# Side-chain changes in a nanobody designed against a Sphingomonas piscis protein

The target is a C-type lysozyme inhibitor domain-containing protein from Sphingomonas piscis, and the sequence used may cover only one domain. The binder is a 114-residue nanobody.

Target sequence: MKSSPWAIGLVALTMCLAGCDLYFSNLQIVNKADSRVVGLTISDGRKTWKLRDLDRGERVTFSGHLSGEGGPNISWTWRGRRFSEDGCYYTSGSPAKGTITIAGEKLRYRCQ

Starting nanobody: QVQLVESGGGLVQVGGSLRLSCVVSGSISDLGYIGWYRQAPGKRREMVADIDDDDDTEYAGSVKGRFTISRDNAKKTSYLQMNNVKPEDTGVYYCRLARNRSYWGQGTQVTVSS

Folding the sequences together gives this model.
Amino acid sequence: MKSSPWAIGLVALTMCLAGCDLYFSNLQIVNKADSRVVGLTISDGRKTWKLRDLDRGERVTFSGHLSGEGGPNISWTWRGRRFSEDGCYYTSGSPAKGTITIAGEKLRYRCQ
Amino acid sequence: QVQLVESGGGLVQVGGSLRLSCVVSGSISDLGYIGWYRQAPGKRREMVADIDDDDDTEYAGSVKGRFTISRDNAKKTSYLQMNNVKPEDTGVYYCRLARNRSYWGQGTQVTVSS
């Protein structure tokens, strides 16, 4: 008898859930621009997270699993214009950690 | 729960000096971003000075060179040193702590008299 592909998939999913928080990325995003930032998002290319709007000086923490490898895409609107840059680098074994500062049109990074 | 209390306001003569203090209390381990704002009668609240978590400072053009913001993290206190004050500096001065949200103090009145 051949094992069902469904049974193999269920076991793999269950084992991943038991250990996935060890690979969670943790990024603090701070608005140091001169005015409110809206439409703040972070994406790994497969999933997009919406974060709260930030008045000047406010910050928000992203905690989540970023798939693949690269820098997560950070997008924001400032002074009515949309901007986008990649954040701290991550891999499947090395999650992104650090602080990302929105300085207006650009980001500044302190990655760990 | 975070609370901000301003003090040091009062009457000051044109050209004089005054030092405002903002004491932060509650379950906060660091001050992060602190800003000072003011509101004159009939006007909108405006930023005067701020200092971020890297100790970088910014000032409104109208106070640059006359006011100095500083922070003492050990005392959880921010200061606004106001020198060479002018009548247009009259208003209620508020401190603001920005973290996951903004926290505001109750304000302290500064009145500049000739």

The site comprises target Gly57, Glu58, Arg59 and Arg110 in strands, and Lys32, Arg52, Asp55 and Arg56 in loops. Residues are numbered sequentially along each chain, not by an antibody scheme. All structures and binding outcomes here are computed, not measured. Each mutant is made from, and compared with, the best design so far, called the reference.

## The CDR3 contact with target Arg52

The first change, p.Asn100Asp, replaces a CDR3 residue whose backbone hydrogen-bonds to target Arg52. Within the binding region of the nanobody, it is predicted to favor binding, and the mutant becomes the reference. Asp100 keeps the same backbone bond and adds no contact. A negative charge may simply suit this arginine-rich surface.

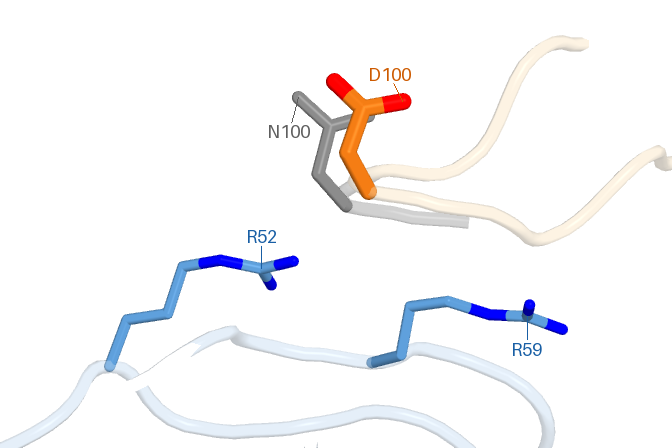
The p.Asn100Asp change near target Arg52 and Arg59, with the old side chain gray, the new one orange and target residues blue. Each close-up shows one of several predicted models, with close polar atoms joined by dashes; some don't hold up in repeat predictions, and the text doesn't count them.

## CDR1 and CDR2 around target Arg56

In CDR1, p.Tyr33Arg replaces a tyrosine that hydrogen-bonds to target Arg56 and lies against Arg56 and Gly57. Predicted recognition of the target is far poorer than in the reference, so the tyrosine stays. The mutant cannot be placed on the target with confidence. Repulsion from Arg56 and loss of the ring's packing are both plausible causes.

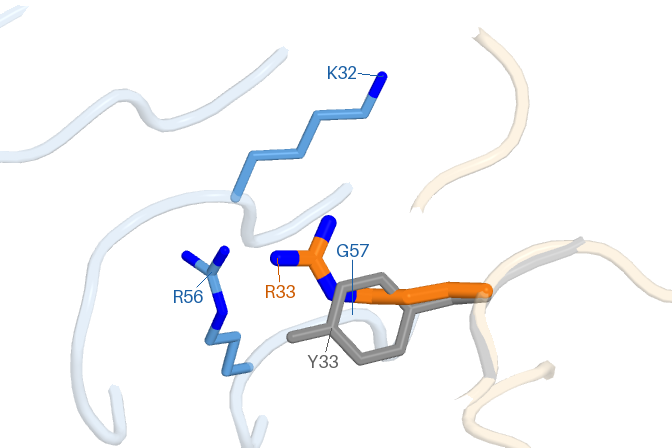
The p.Tyr33Arg mutant laid onto the reference pose, with target Lys32, Arg56 and Gly57.

In CDR2, p.Asp50Gln alters a residue that forms a salt bridge with target Arg56. It is a large setback for predicted binding and is discarded. No reliable bound arrangement emerges. Glutamine can hydrogen-bond but has no charge, which suggests that the ion pair helps to anchor the nanobody.

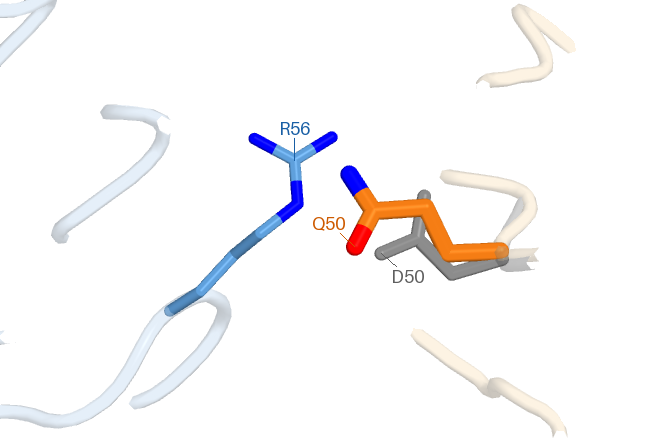
The p.Asp50Gln mutant laid onto the reference pose, with target Arg56.

## The CDR3 backbone beside target Arg59

Binder Arg99 makes a backbone-to-backbone hydrogen bond with target Arg59, and in the starting design their like charges lie close together. The p.Arg99Leu mutant is expected to bind more strongly than the reference and takes its place. Leu99 preserves the backbone bond, while binder Asp30 in CDR1 gains a salt bridge with Arg59. Removing a positive charge probably eases repulsion and leaves Arg59 free to pair with the aspartate.

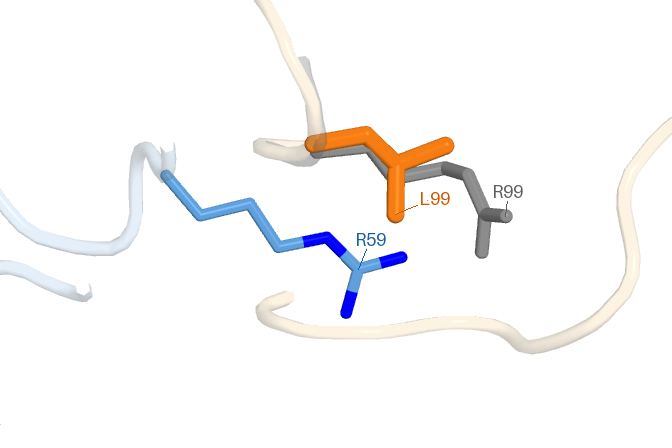
The p.Arg99Leu change beside target Arg59.

## CDR1 over target Arg56 and Gly57

The change p.Tyr33Phe removes the hydroxyl from a ring that, in the current reference, rests on target Lys32, Arg56 and Gly57. It favors binding in the model and is carried forward. Phe33 still covers Arg56 and Gly57, though not Lys32. The tyrosine's earlier hydrogen bond was already absent from the reference, so the hydroxyl may have been a polar group with no useful partner.

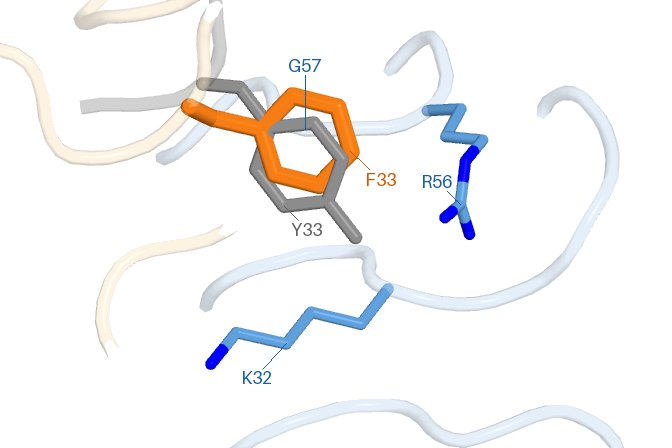
The p.Tyr33Phe change with target Lys32, Arg56 and Gly57.

Next, p.Phe33Lys exchanges the ring lying on target Arg56 and Gly57 for a flexible amine. Computed recognition falls far below that of the reference, and Phe33 is retained. The model finds no dependable position for this mutant. As with arginine, a positive charge next to Arg56 is the likely difficulty.

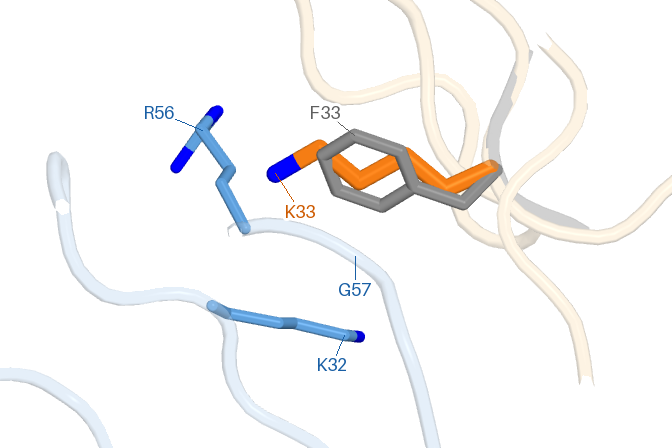
The p.Phe33Lys mutant laid onto the reference pose, with target Lys32, Arg56 and Gly57.

## CDR3 at target Glu58

Binder Ser102 hydrogen-bonds to target Glu58 through both its backbone and its side chain. Introduced here, p.Ser102Tyr is predicted to be a major setback and is not kept. Tyr102 lies against target Asp55, Arg56 and Glu58 and bonds to the Arg56 backbone, and binder Phe33 now touches target Lys32. However, both bonds to Glu58 disappear, along with the bond from binder Arg96 to the Arg56 backbone and the packing of binder Ala98 on Glu58. The bulky ring appears to win its contacts at its neighbors' expense.

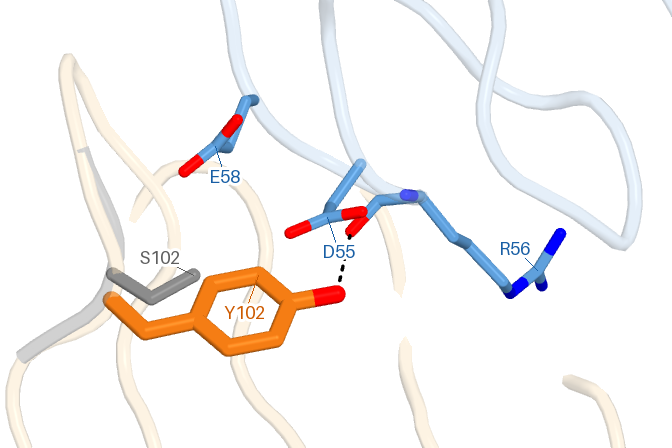
The p.Ser102Tyr change with target Asp55, Arg56 and Glu58.

## CDR1 and CDR2 among the basic residues

With p.Phe33Asp, a short acidic side chain replaces the ring that covers target Arg56 and Gly57. This mutant is expected to bind much more weakly than the reference and is set aside. Asp33 touches Gly57 and forms a salt bridge with target Arg59. Binder Asp53 also gains a bridge to Arg59, and the binder's own Glu58 gains one to target Arg56, but the binder Asp30–target Arg59 and binder Asp50–target Arg56 pairs break. The new ion pairs apparently cannot make up for the original ones and the lost packing on Arg56.

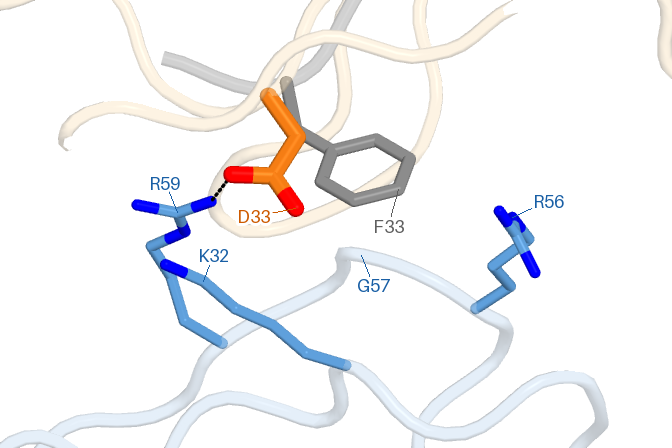
The p.Phe33Asp change with target Lys32, Arg56, Gly57 and Arg59.

In CDR2, p.Asp53Trp replaces an aspartate that forms salt bridges with target Lys32 and Arg110. The change is predicted to disfavor binding, though less severely than p.Phe33Asp, and Asp53 remains. Trp53 settles against target Val30 and Lys32, and binder Phe33 also reaches Lys32. Both bridges at position 53 are gone, as is the one from binder Asp54 to Lys32. Nonpolar contact seems to repay only part of the lost charge pairing.

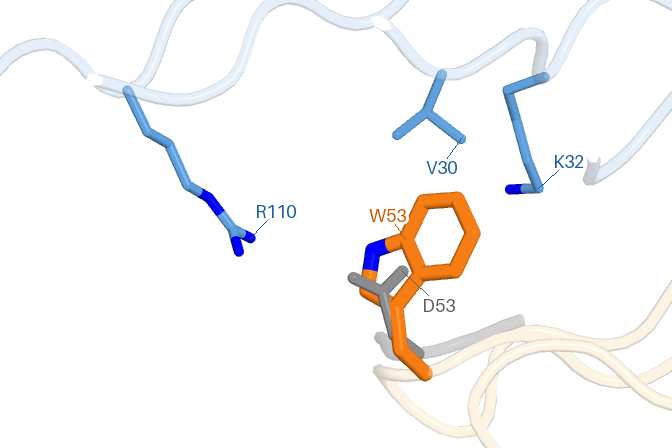
The p.Asp53Trp change with target Val30, Lys32 and Arg110.

## CDR3 along target Asp55 to Glu58

The change p.Ser102Asn puts a somewhat larger polar group in place of the serine that bonds twice to target Glu58. Modelled recognition is much poorer than in the reference, which keeps its serine. Asn102 hydrogen-bonds to target Asp55 and Glu58 and presses against Glu58, but its backbone no longer bonds to that residue. Tyrosine also loses this backbone bond, so a small side chain may be what lets the main chain approach.

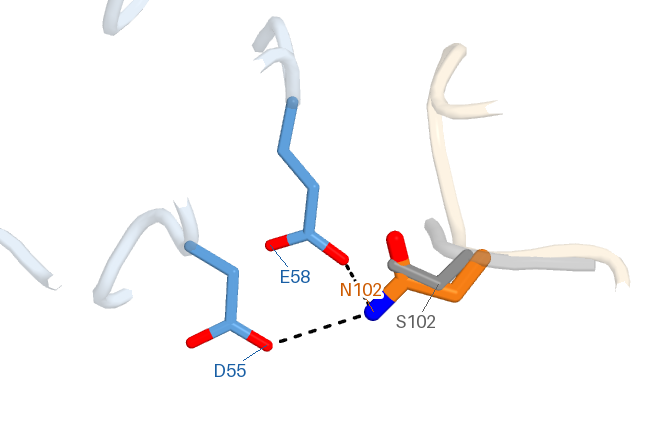
The p.Ser102Asn change with target Asp55 and Glu58.

Binder Arg96 donates a hydrogen bond to the backbone of target Arg56. Replacing it through p.Arg96Tyr is a large setback for computed binding, and the change is dropped. Tyr96 only grazes Arg56. In CDR2, Asp53 and Asp54 both lose their salt bridges to target Lys32, while Asp53 gains one to target Arg59. These distant effects suggest that Arg96 helps to orient the whole nanobody.

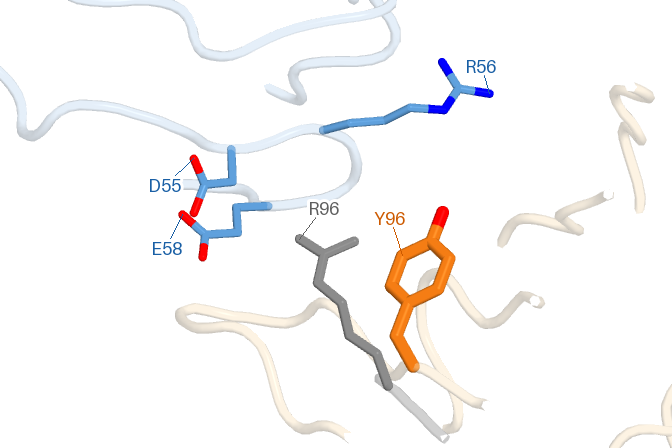
The p.Arg96Tyr change with target Asp55, Arg56 and Glu58.

## Positions 33, 96 and 98 around target Arg56 and Gly57

In CDR1, p.Phe33Met swaps the ring resting on target Arg56 and Gly57 for a flexible thioether. Binding is expected to be about on par with the reference, which stays unchanged. Met33 lies against the same two residues. A sizeable nonpolar side chain therefore seems sufficient, even without an aromatic ring.

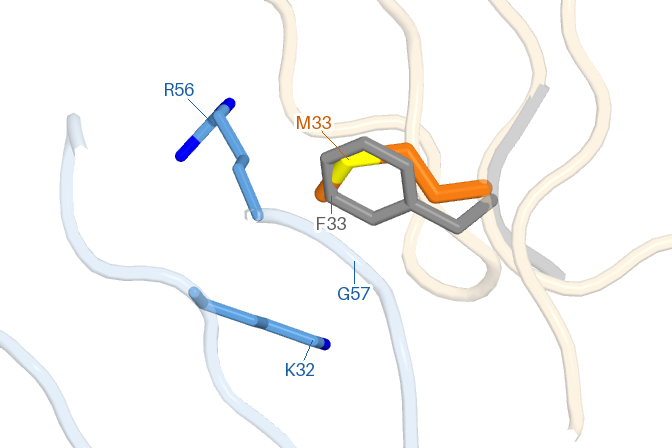
The p.Phe33Met change with target Lys32, Arg56 and Gly57.

In CDR3, p.Arg96Gln substitutes a neutral amide for the arginine bonded to the backbone of target Arg56. It strongly disfavors predicted binding and is not adopted. Gln96 still makes that hydrogen bond, yet binder Asp53 and Asp54 again lose their bridges to target Lys32. The bond alone thus does not account for the arginine's role. Its reach or its charge, near target Asp55 and Glu58, probably matters as well.

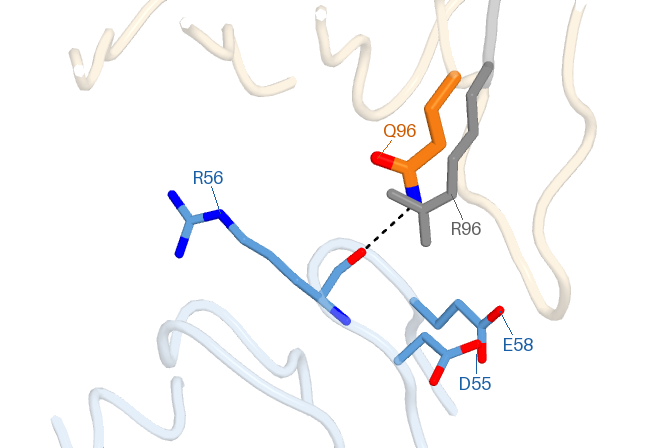
The p.Arg96Gln change with target Asp55, Arg56 and Glu58.

The change p.Arg96Glu reverses the charge of the same residue, the hydrogen-bond donor to the target Arg56 backbone. Predicted recognition is far worse than in the reference, and Arg96 stays. The resulting complex is too uncertain to assign contacts. A carboxylate cannot donate the bond and may be repelled by target Asp55 and Glu58, despite the site's overall basic character.

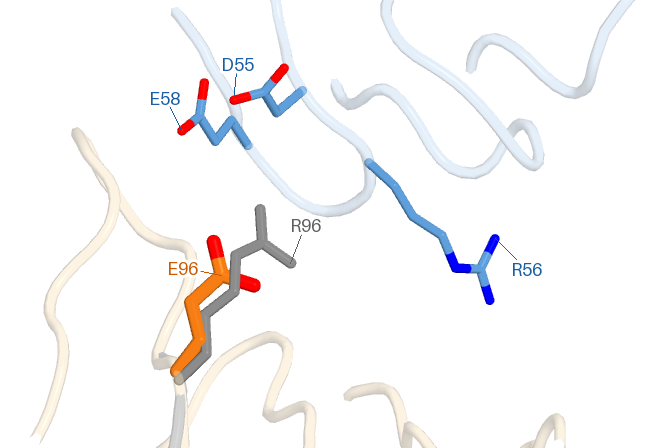
The p.Arg96Glu mutant laid onto the reference pose, with target Asp55, Arg56 and Glu58.

Back in CDR1, p.Phe33Ala trims the side chain covering target Arg56 and Gly57 to a methyl group. In the model this is a severe setback for binding, and it is not retained. Ala33 makes only glancing contact with target Gly57 and Arg59. Set beside methionine, it suggests that the position needs bulk as well as nonpolar character.

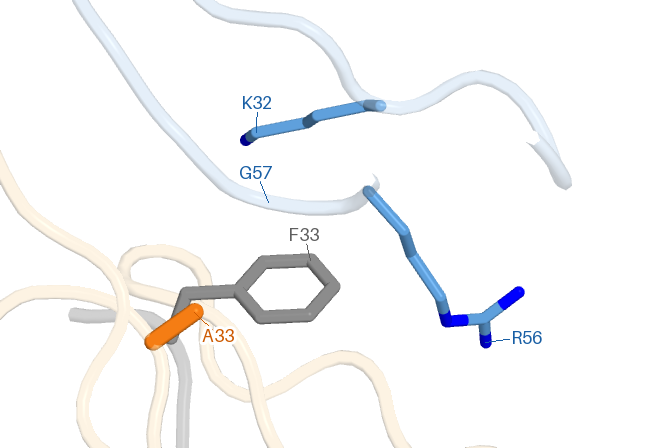
The p.Phe33Ala change with target Lys32, Arg56 and Gly57.

Binder Ala98 in CDR3 sits against target Gly57 and Glu58. The p.Ala98Arg mutant is expected to bind far more weakly than the reference and is discarded. Its placement on the target is unresolved. Although arginine could in principle pair with Glu58, it may be too large for this spot, and it brings positive charge toward target Arg56 and Arg59.

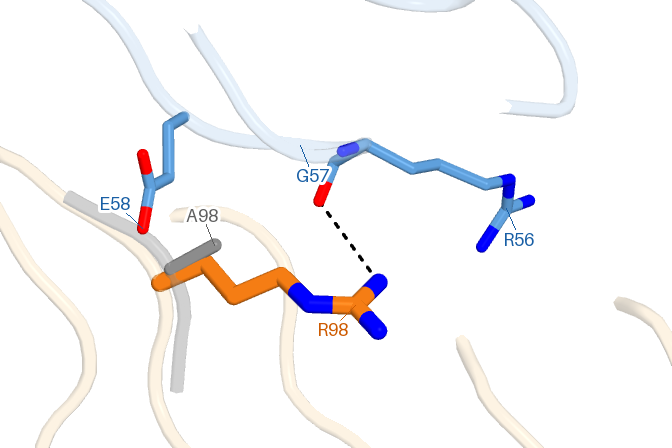
The p.Ala98Arg change with target Arg56, Gly57 and Glu58.

The change p.Phe33Arg places a guanidinium group where the ring meets target Arg56 and Gly57, now in a binder that carries Leu99. It heavily disfavors computed binding, and the reference stands. Once more, no trustworthy bound structure results. Removing the positive charge at position 99 has evidently not made one acceptable at position 33.

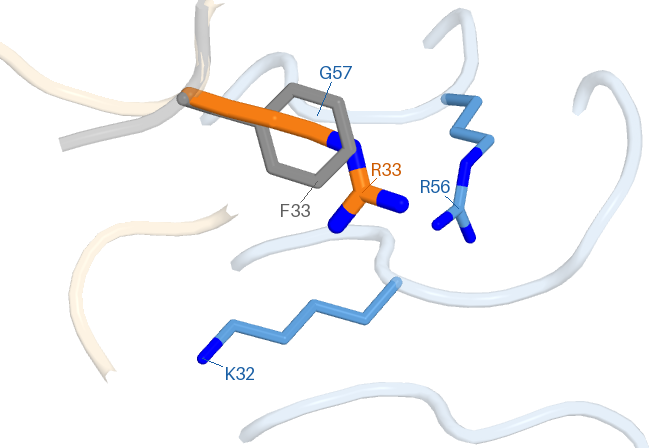
The p.Phe33Arg mutant laid onto the reference pose, with target Lys32, Arg56 and Gly57.

## The resulting interface

The best design is p.Tyr33Phe+p.Arg99Leu+p.Asn100Asp. It is predicted to bind far better than the starting nanobody, and its interface is modelled with confidence.

Final nanobody: QVQLVESGGGLVQVGGSLRLSCVVSGSISDLGFIGWYRQAPGKRREMVADIDDDDDTEYAGSVKGRFTISRDNAKKTSYLQMNNVKPEDTGVYYCRLALDRSYWGQGTQVTVSS

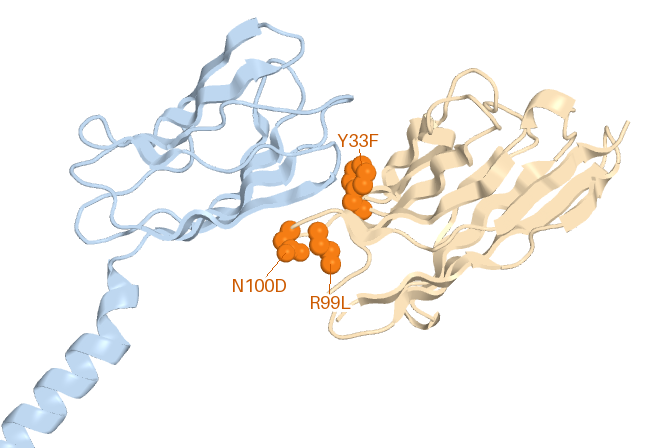
The whole final complex, with the target pale blue, the binder pale orange and the side chains that differ from the start as orange spheres.

The predictions favor a binder that meets the target's basic residues with well-placed acids. Binder Asp50 pairs with target Arg56, Asp30 with Arg59, and Asp52, Asp53 and Asp54 with Lys32, the last two also reaching Arg110. At the center, binder position 33 calls for a sizeable nonpolar side chain, phenylalanine or methionine, over target Arg56 and Gly57.

In CDR3, the predictions favor arginine at 96 for the target Arg56 backbone, and small residues beside target Glu58: alanine at 98 and serine at 102. Positions 99 and 100 bond to target Arg59 and Arg52 through their backbones, and there leucine and aspartate are preferred to the original arginine and asparagine.

The features to avoid, by these predictions, are a charged or very small side chain at 33, arginine at 98 or 99, a larger residue at 102, and loss of the acids at 50 and 53. Arg96 is the exception to the preference for less positive charge, since none of the replacements tried preserves predicted binding.